Side-chain swaps in a nanobody modelled against a DUF7660 protein

The target was a DUF7660 domain-containing protein from Burkholderiaceae, possibly a single domain of it. The site was a mostly helical surface where aromatic and aliphatic side chains lay among acidic ones, with both chain ends contributing. All structures were computed, and every statement about binding rests on a prediction for the interface rather than a measurement.

Target sequence: MTIDRKRVAEIKTREDFVDFMADFVKSIRNGGAIENNTVDSYLEAMASWVEDMDGYYKNMGIANEVKLDTMNWRVLADIVVAATMYE

Starting nanobody: QLQLQESGPGLVKPSETLSLTCTVSGGSISSIVFFWSWIRQPPGKGLEWIGHINVYESTKYNPSLENRVTISVDTSKNQFSLKLSSVTAADTAVYYCARVKYKSGGRFDFDYRGQGTLVTVSS

Residues were numbered sequentially along each chain, not by an antibody scheme; both chains had a Y56. Initially, the binder's CDR1 covered target W49, Y56 and A82, CDR2 reached target M60 and D78, and CDR3 met target E35, Y86 and E87. Each variant was made from and compared with the reference, the best design so far, and its swaps were carried forward only where stated.

Variant 1. S30T/I32L/F35Y/V55T, in CDR1 and CDR2, reduced predicted binding. Binder I32 had rested against target W49, Y56, D78 and A82, and binder F35 against target Y56 and M60, while the other two positions only grazed the target's N-terminus. The variant could not be placed reliably, so its contacts offered no explanation.

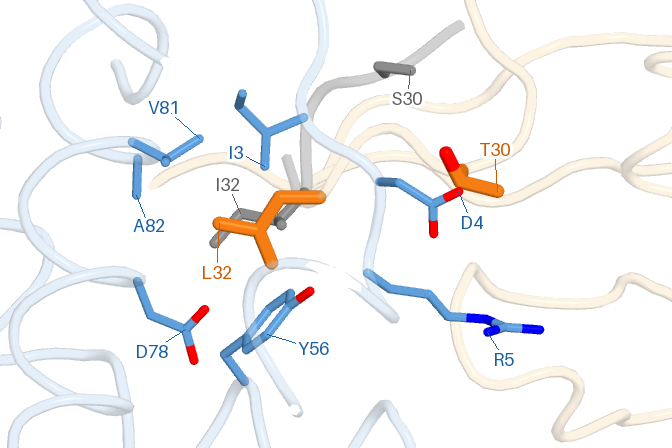
I32L and S30T near target I3, Y56, D78 and A82, with old side chains gray, new ones orange and target residues blue. The close-ups each come from a single predicted structure, whose polar contacts are dashed; the text goes by what most predictions agree on, which may be fewer bonds.

Variant 2. S31M, in CDR1, greatly improved predicted binding and became the reference. The serine had hardly reached target M85, whereas methionine lay against both V81 and M85. Its longer, flexible, nonpolar side chain probably covered a hydrophobic patch that serine left exposed. Binder S30 and K60 also gained hydrogen bonds to the target backbone, at I3 and N59 respectively.

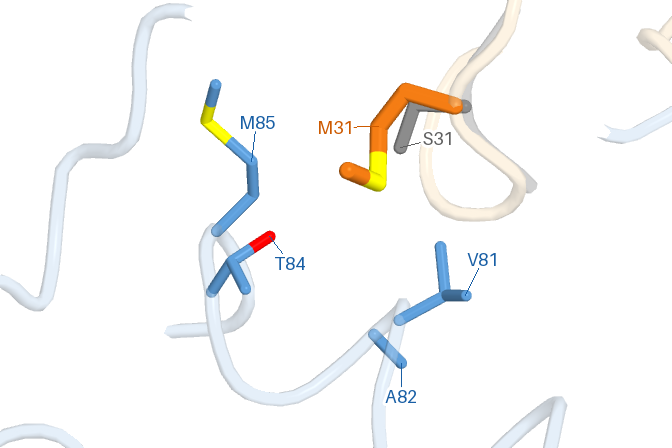
S31M with target V81, A82, T84 and M85.

Variant 3. With M31V/V33W/S58F/K60L, across CDR1 and CDR2, the nanobody was far less likely to bind, by the model. Binder V31 kept target M85 but lost V81, and binder L60 lost the hydrogen bond to target N59. Binder W33 and F58 reached additional residues, but the pose shifted and binder I32 left target W49. Bulk at position 33 may have displaced the loop, though no swap was isolated.

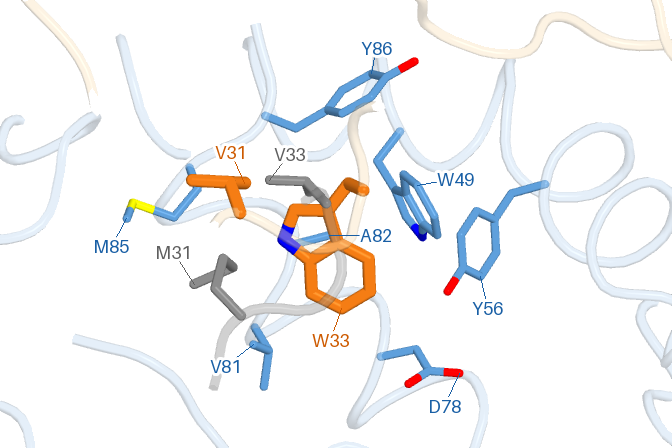
V33W and M31V with target W49, V81, M85 and Y86.

Variant 4. The CDR3 pair K101R/Y102W improved predicted binding, and both swaps were carried forward. Arginine preserved the lysine's salt bridges to target E35 and E87 and its hydrogen bond to the M85 backbone. Tryptophan traded the tyrosine's hydrogen bonds to the target backbone for added packing against target D52 and G55. The broader ring may have helped, but its effect could not be separated from the arginine's.

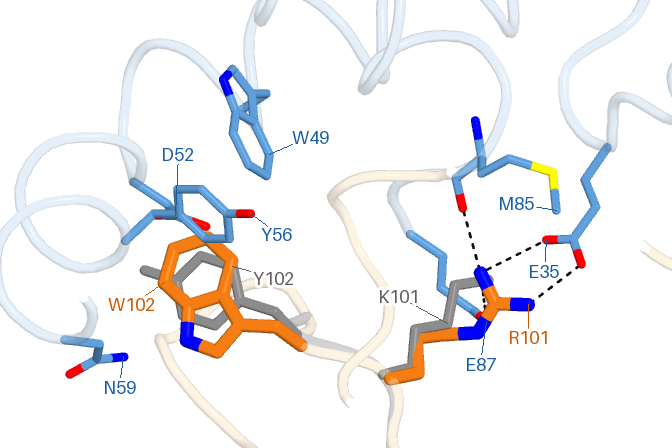
Y102W and K101R with target E35, W49, D52 and E87.

Variant 5. F35L, in CDR1, sharply reduced predicted binding. Phenylalanine had leaned on target Y56, while leucine met target M60 instead. Binder I32 also lost target V81, and binder F34 lost target M85. In this background, the aromatic contact may have helped seat the surrounding loop.

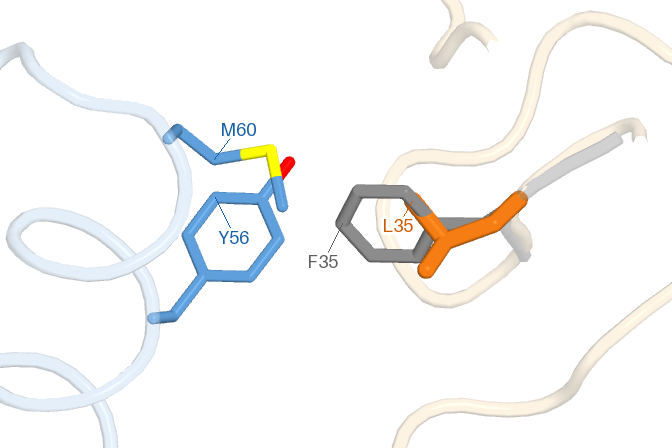
F35L with target Y56 and M60.

Variant 6. S30F/E57W, in CDR1 and CDR2, made binding much less likely, by the model. Binder F30 touched target I3 and V8 but lacked the serine's hydrogen bond to the I3 backbone. Binder W57 lay against target I62 and R74, giving up the glutamate's salt bridge to target R5. The added aromatic surface apparently did not repay the lost polar interactions.

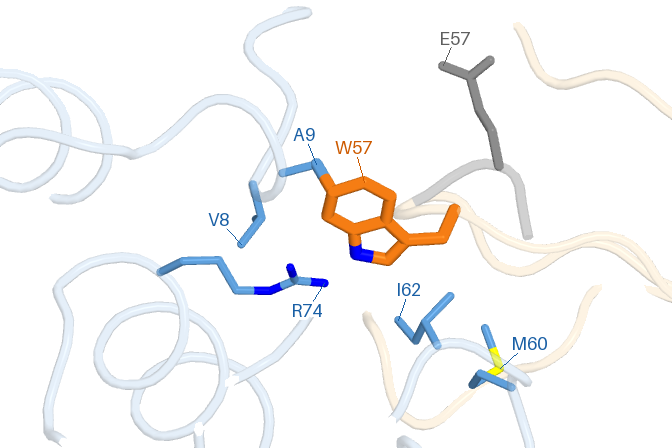
E57W with target M60, I62 and R74, the old binder overlaid on the new pose.

Variant 7. M31L/I32Y/V55R/S58V, in the same two loops, greatly reduced predicted binding. Binder L31 lost target V81. Binder Y32 hydrogen-bonded to target D78 but lost target W49 and the backbone bond to target Y56. In CDR2, R55 bonded to the target I3 backbone and V58 added contact with target G61. Tyrosine may have been too large for position 32, although the other swaps confounded that reading.

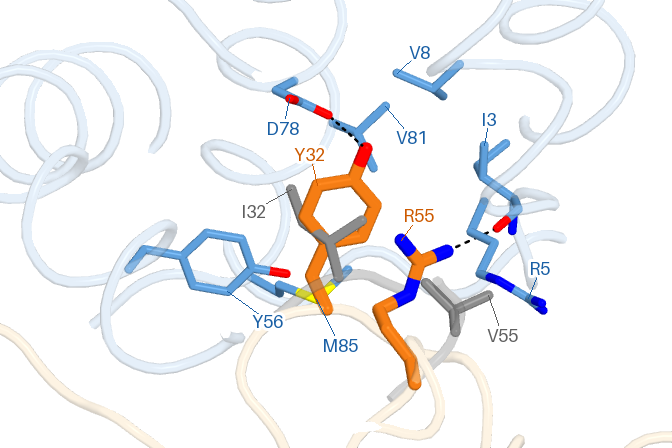
I32Y and V55R with target I3, R5, D78 and V81.

Variant 8. Binder Y56P, in CDR2, caused a large fall in predicted binding. The tyrosine had spanned target I3, D4, V8 and M60 and hydrogen-bonded to D78; proline reached only target R5 and K6. Losing both ring and hydroxyl probably mattered, and proline may also have constrained the loop backbone.

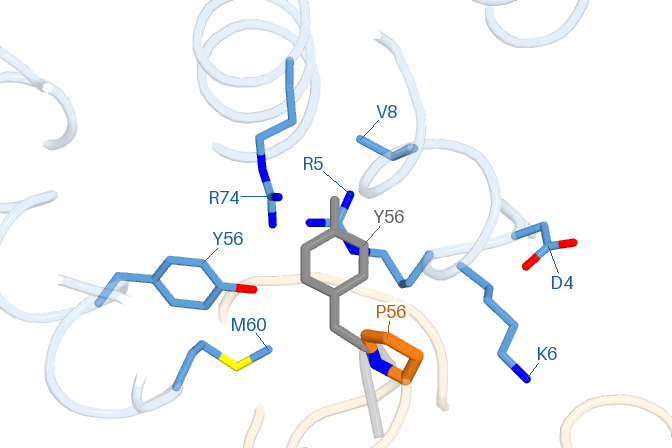
Binder Y56P with target D4, R5, K6, V8 and M60.

Variant 9. I32W/W102V, in CDR1 and CDR3, left the design far less likely to bind, by the model. Binder W32 reached target M85 but lost D78 and the backbone bond to target Y56, and the pose shifted. Binder V102 no longer touched target W49, D52 or Y86. Crowding at one position and lost coverage at the other were both plausible causes.

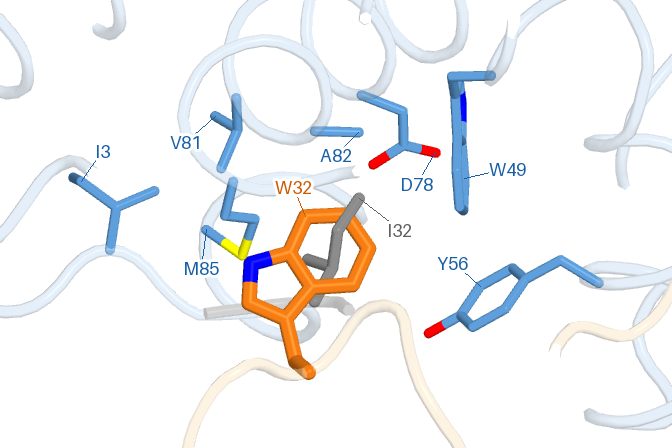
I32W with target W49, Y56, V81, A82 and M85.

Variant 10. I32L alone, in CDR1, left predicted binding essentially unchanged, and the reference stood. Leucine kept the contacts with target W49, D78, V81 and A82 and the backbone bond to target Y56, against which it now also packed. Binder S30 lost its hydrogen bond. The pocket seemed to accept either of these similarly sized aliphatic side chains.

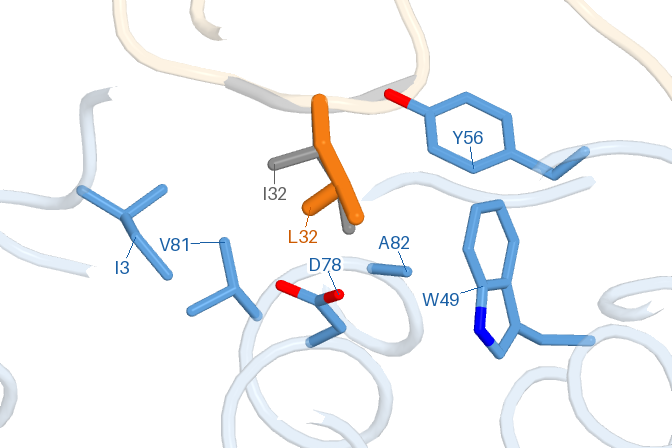
I32L with target W49, Y56, D78, V81 and A82.

Variant 11. After F34H/Y56V, in CDR1 and CDR2, predicted binding was greatly reduced, and no dependable pose emerged. Binder F34 had touched target M85, and histidine was a more polar partner for that methionine. Valine lacked the tyrosine's reach and the hydroxyl that bonded to target D78. Either loss could have contributed.

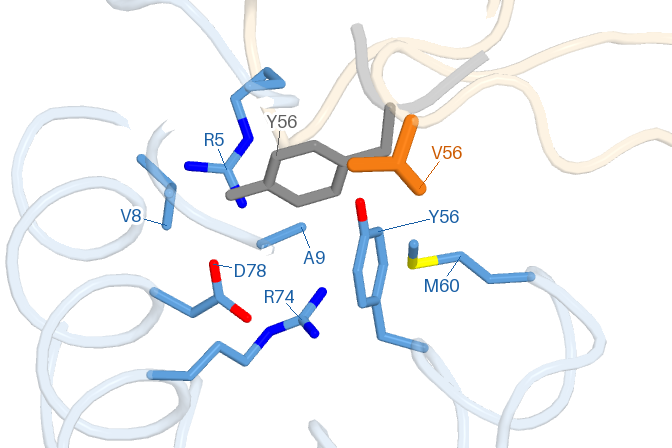
Binder Y56V with target R5, V8, M60 and D78.

Variant 12. Y56Q/W102Y, in CDR2 and CDR3, strongly reduced predicted binding. Binder Q56 touched target R5 and M60 and hydrogen-bonded to R74, but lost I3, D4, V8 and D78. Binder Y102 regained its original bonds to the target backbone. The earlier replacements at position 56 cast suspicion on the glutamine, without excluding a cost from the reversion.

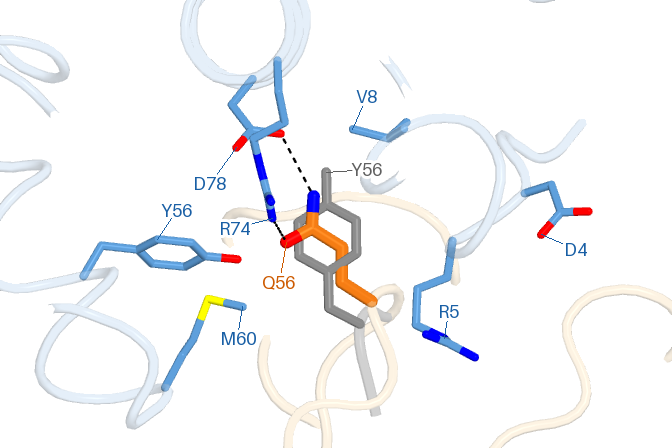
Binder Y56Q with target R5, M60, R74 and D78.

Variant 13. The CDR1 swap V33F made the nanobody less likely to bind, by the model. Valine had fitted among target W49, A82 and Y86. Phenylalanine left Y86 and spread onto target Y56, D78, V81 and M85, while the pose shifted and binder M31 lost its hold on the latter two. As suspected in variant 3, a large ring here appeared to displace useful neighbouring contacts.

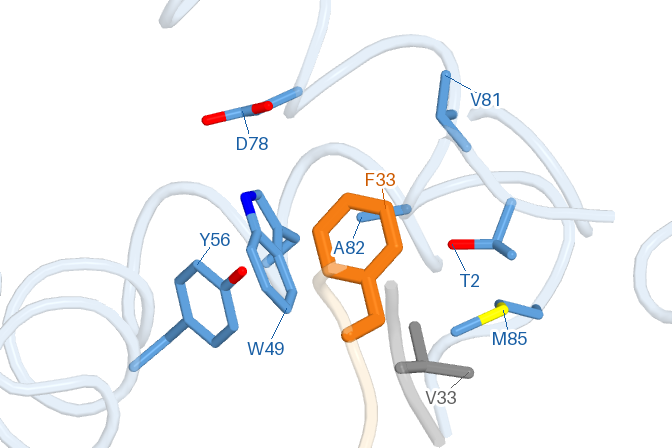
V33F with target W49, Y56, V81, A82 and M85.

Variant 14. S58K, in CDR2, reduced predicted binding. Serine had touched target M60, whereas lysine reached target I62 and formed a salt bridge with E65. Binder F35 and N54 both moved from target Y56 to M60. The new charge pair apparently did not compensate for that rearrangement in this background.

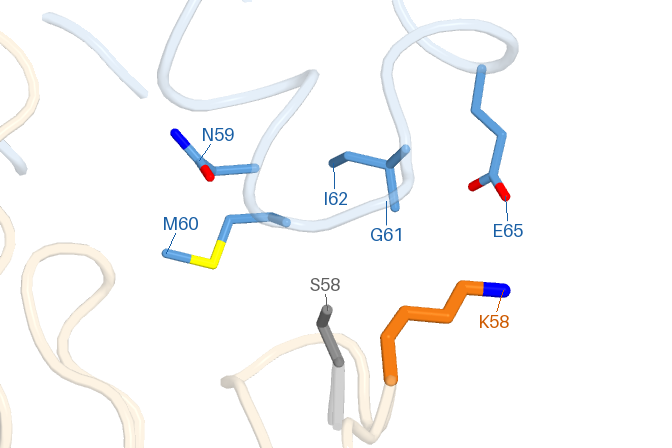
S58K with target M60, I62 and E65.

Variant 15. I32L/F35L/S58K/W102Y, spanning all three CDRs, improved predicted binding and became the reference. Binder L32 kept its pocket, L35 moved to target M60, and binder K58 only skirted the target, without a salt bridge. Binder Y102 now lay against target Y56, N59 and M60, hydrogen-bonding to N59 and the Y56 backbone. Singly, I32L had been neutral and F35L and S58K unfavorable, so the swaps seemed interdependent, perhaps through joint repacking around target M60.

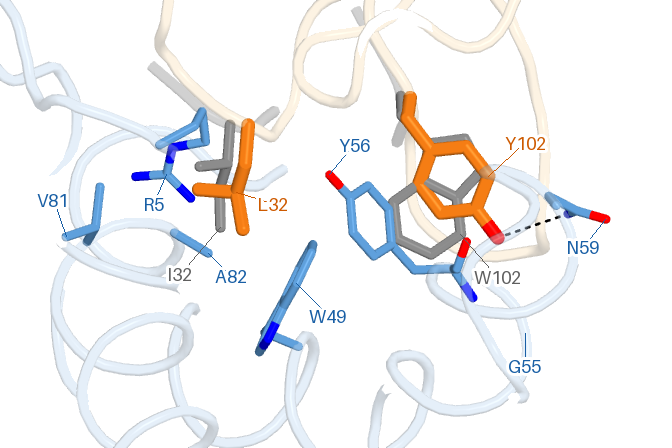
I32L and W102Y with target W49, Y56, N59 and V81.

Variant 16. N54Y/Y56V/R99H/F108N, in CDR2 and CDR3, greatly reduced predicted binding and gave no trustworthy pose. Binder N54, Y56 and F108 had all touched target M60, with the tyrosine now hydrogen-bonded to target Y56; binder R99 had only brushed target E35. Disruption around target M60 was a plausible cause, but no single swap could be blamed.

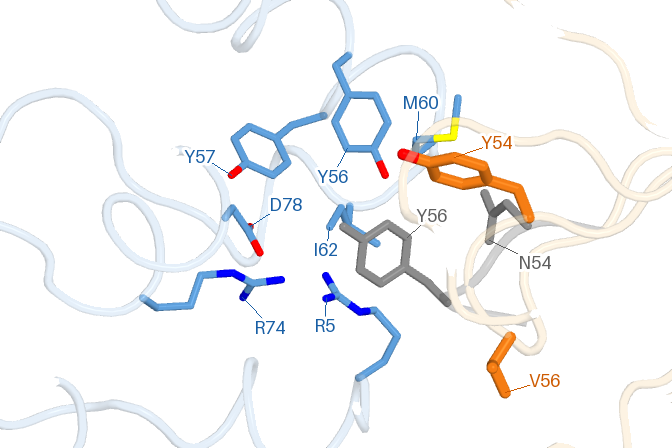
Binder Y56V and N54Y with target Y56, M60 and I62, the variant overlaid on the earlier design's pose.

Variant 17. With V55I/Y102N/S104N/G105A, mostly in CDR3, binding was far less likely, by the model, and the nanobody's placement was uncertain. Previously, binder V55 had touched target R5, binder S104 had bonded to target Y86 and E87, and binder G105 had grazed target D52. Removing the ring at position 102 may have uncovered target Y56, N59 and M60, but no reliable contacts confirmed this.

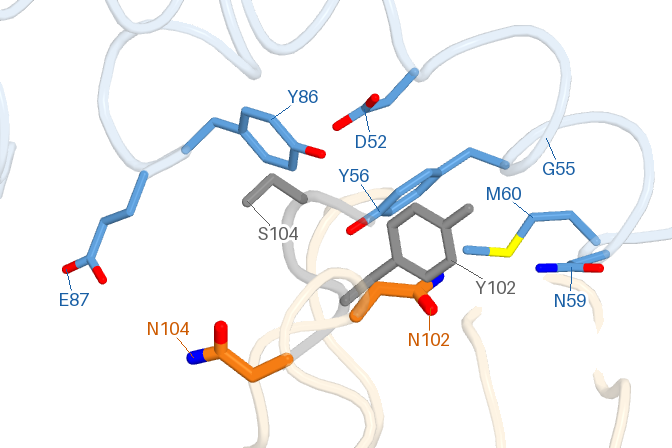
Y102N and S104N with target Y56, N59, Y86 and E87.

Variant 18. N54D, in CDR2, lowered predicted binding. Aspartate still touched target M60 but lost the hydrogen bond to its backbone. The likely reason was that asparagine's amide can donate to a backbone carbonyl, whereas a carboxylate cannot. A new salt bridge between binder R99 and target E35 did not make up the difference.

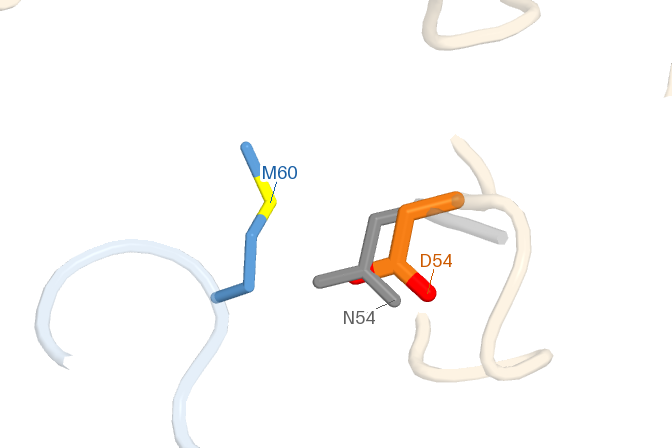
N54D with target M60.

Variant 19. S28Q/M31W/K58E/S104N, across all three CDRs, sharply reduced predicted binding. Binder Q28 stayed peripheral, W31 extended to target F24 and I34, and binder E58 paired with target R74. However, binder L32 lost target V81 and A82, and binder N104 kept only its main-chain hydrogen bonds. Tryptophan may have pulled CDR1 out of place, though its effect was not isolated.

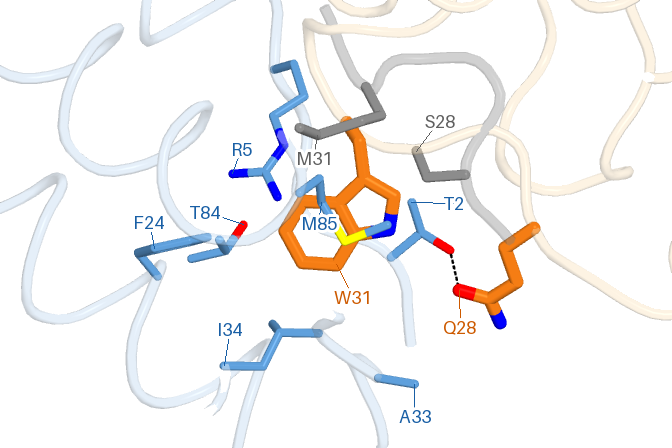
M31W and S28Q with target T2, F24, I34 and M85.

The best design overall was variant 15, which differed from the start by S31M/I32L/F35L/S58K/K101R. Its interface was predicted with confidence, and it was far more likely to bind than the start, by the model.

Final nanobody: QLQLQESGPGLVKPSETLSLTCTVSGGSISMLVFLWSWIRQPPGKGLEWIGHINVYEKTKYNPSLENRVTISVDTSKNQFSLKLSSVTAADTAVYYCARVRYKSGGRFDFDYRGQGTLVTVSS

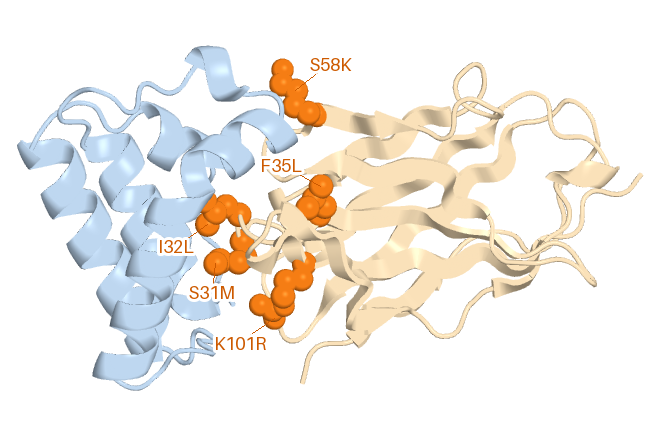
The whole final complex, with the target pale blue, the binder pale orange and side chains that differ from the start as orange spheres.

The predictions favored medium-sized nonpolar side chains in CDR1: methionine at binder position 31 over target V81 and M85, leucine or isoleucine at 32 against target W49 and A82, and a compact valine at 33. In CDR2, they favored a hydrogen-bond donor, asparagine, at 54 and tyrosine at 56. The preferred CDR3 had an aromatic residue at 102, positive residues at 101 and 103 facing the acidic patch of target E35 and E87, and serine at 104 against the target's C-terminus, although no single swap tested these roles.

The predictions disfavored aromatic bulk at binder positions 30 to 33, aspartate at 54 and every variant that replaced binder Y56, with much of that evidence coming from combined swaps. Binder L35 and K58 were favored only together with L32 and Y102. Added surface or a new salt bridge generally did not improve predicted binding when existing packing or hydrogen bonds were lost with it.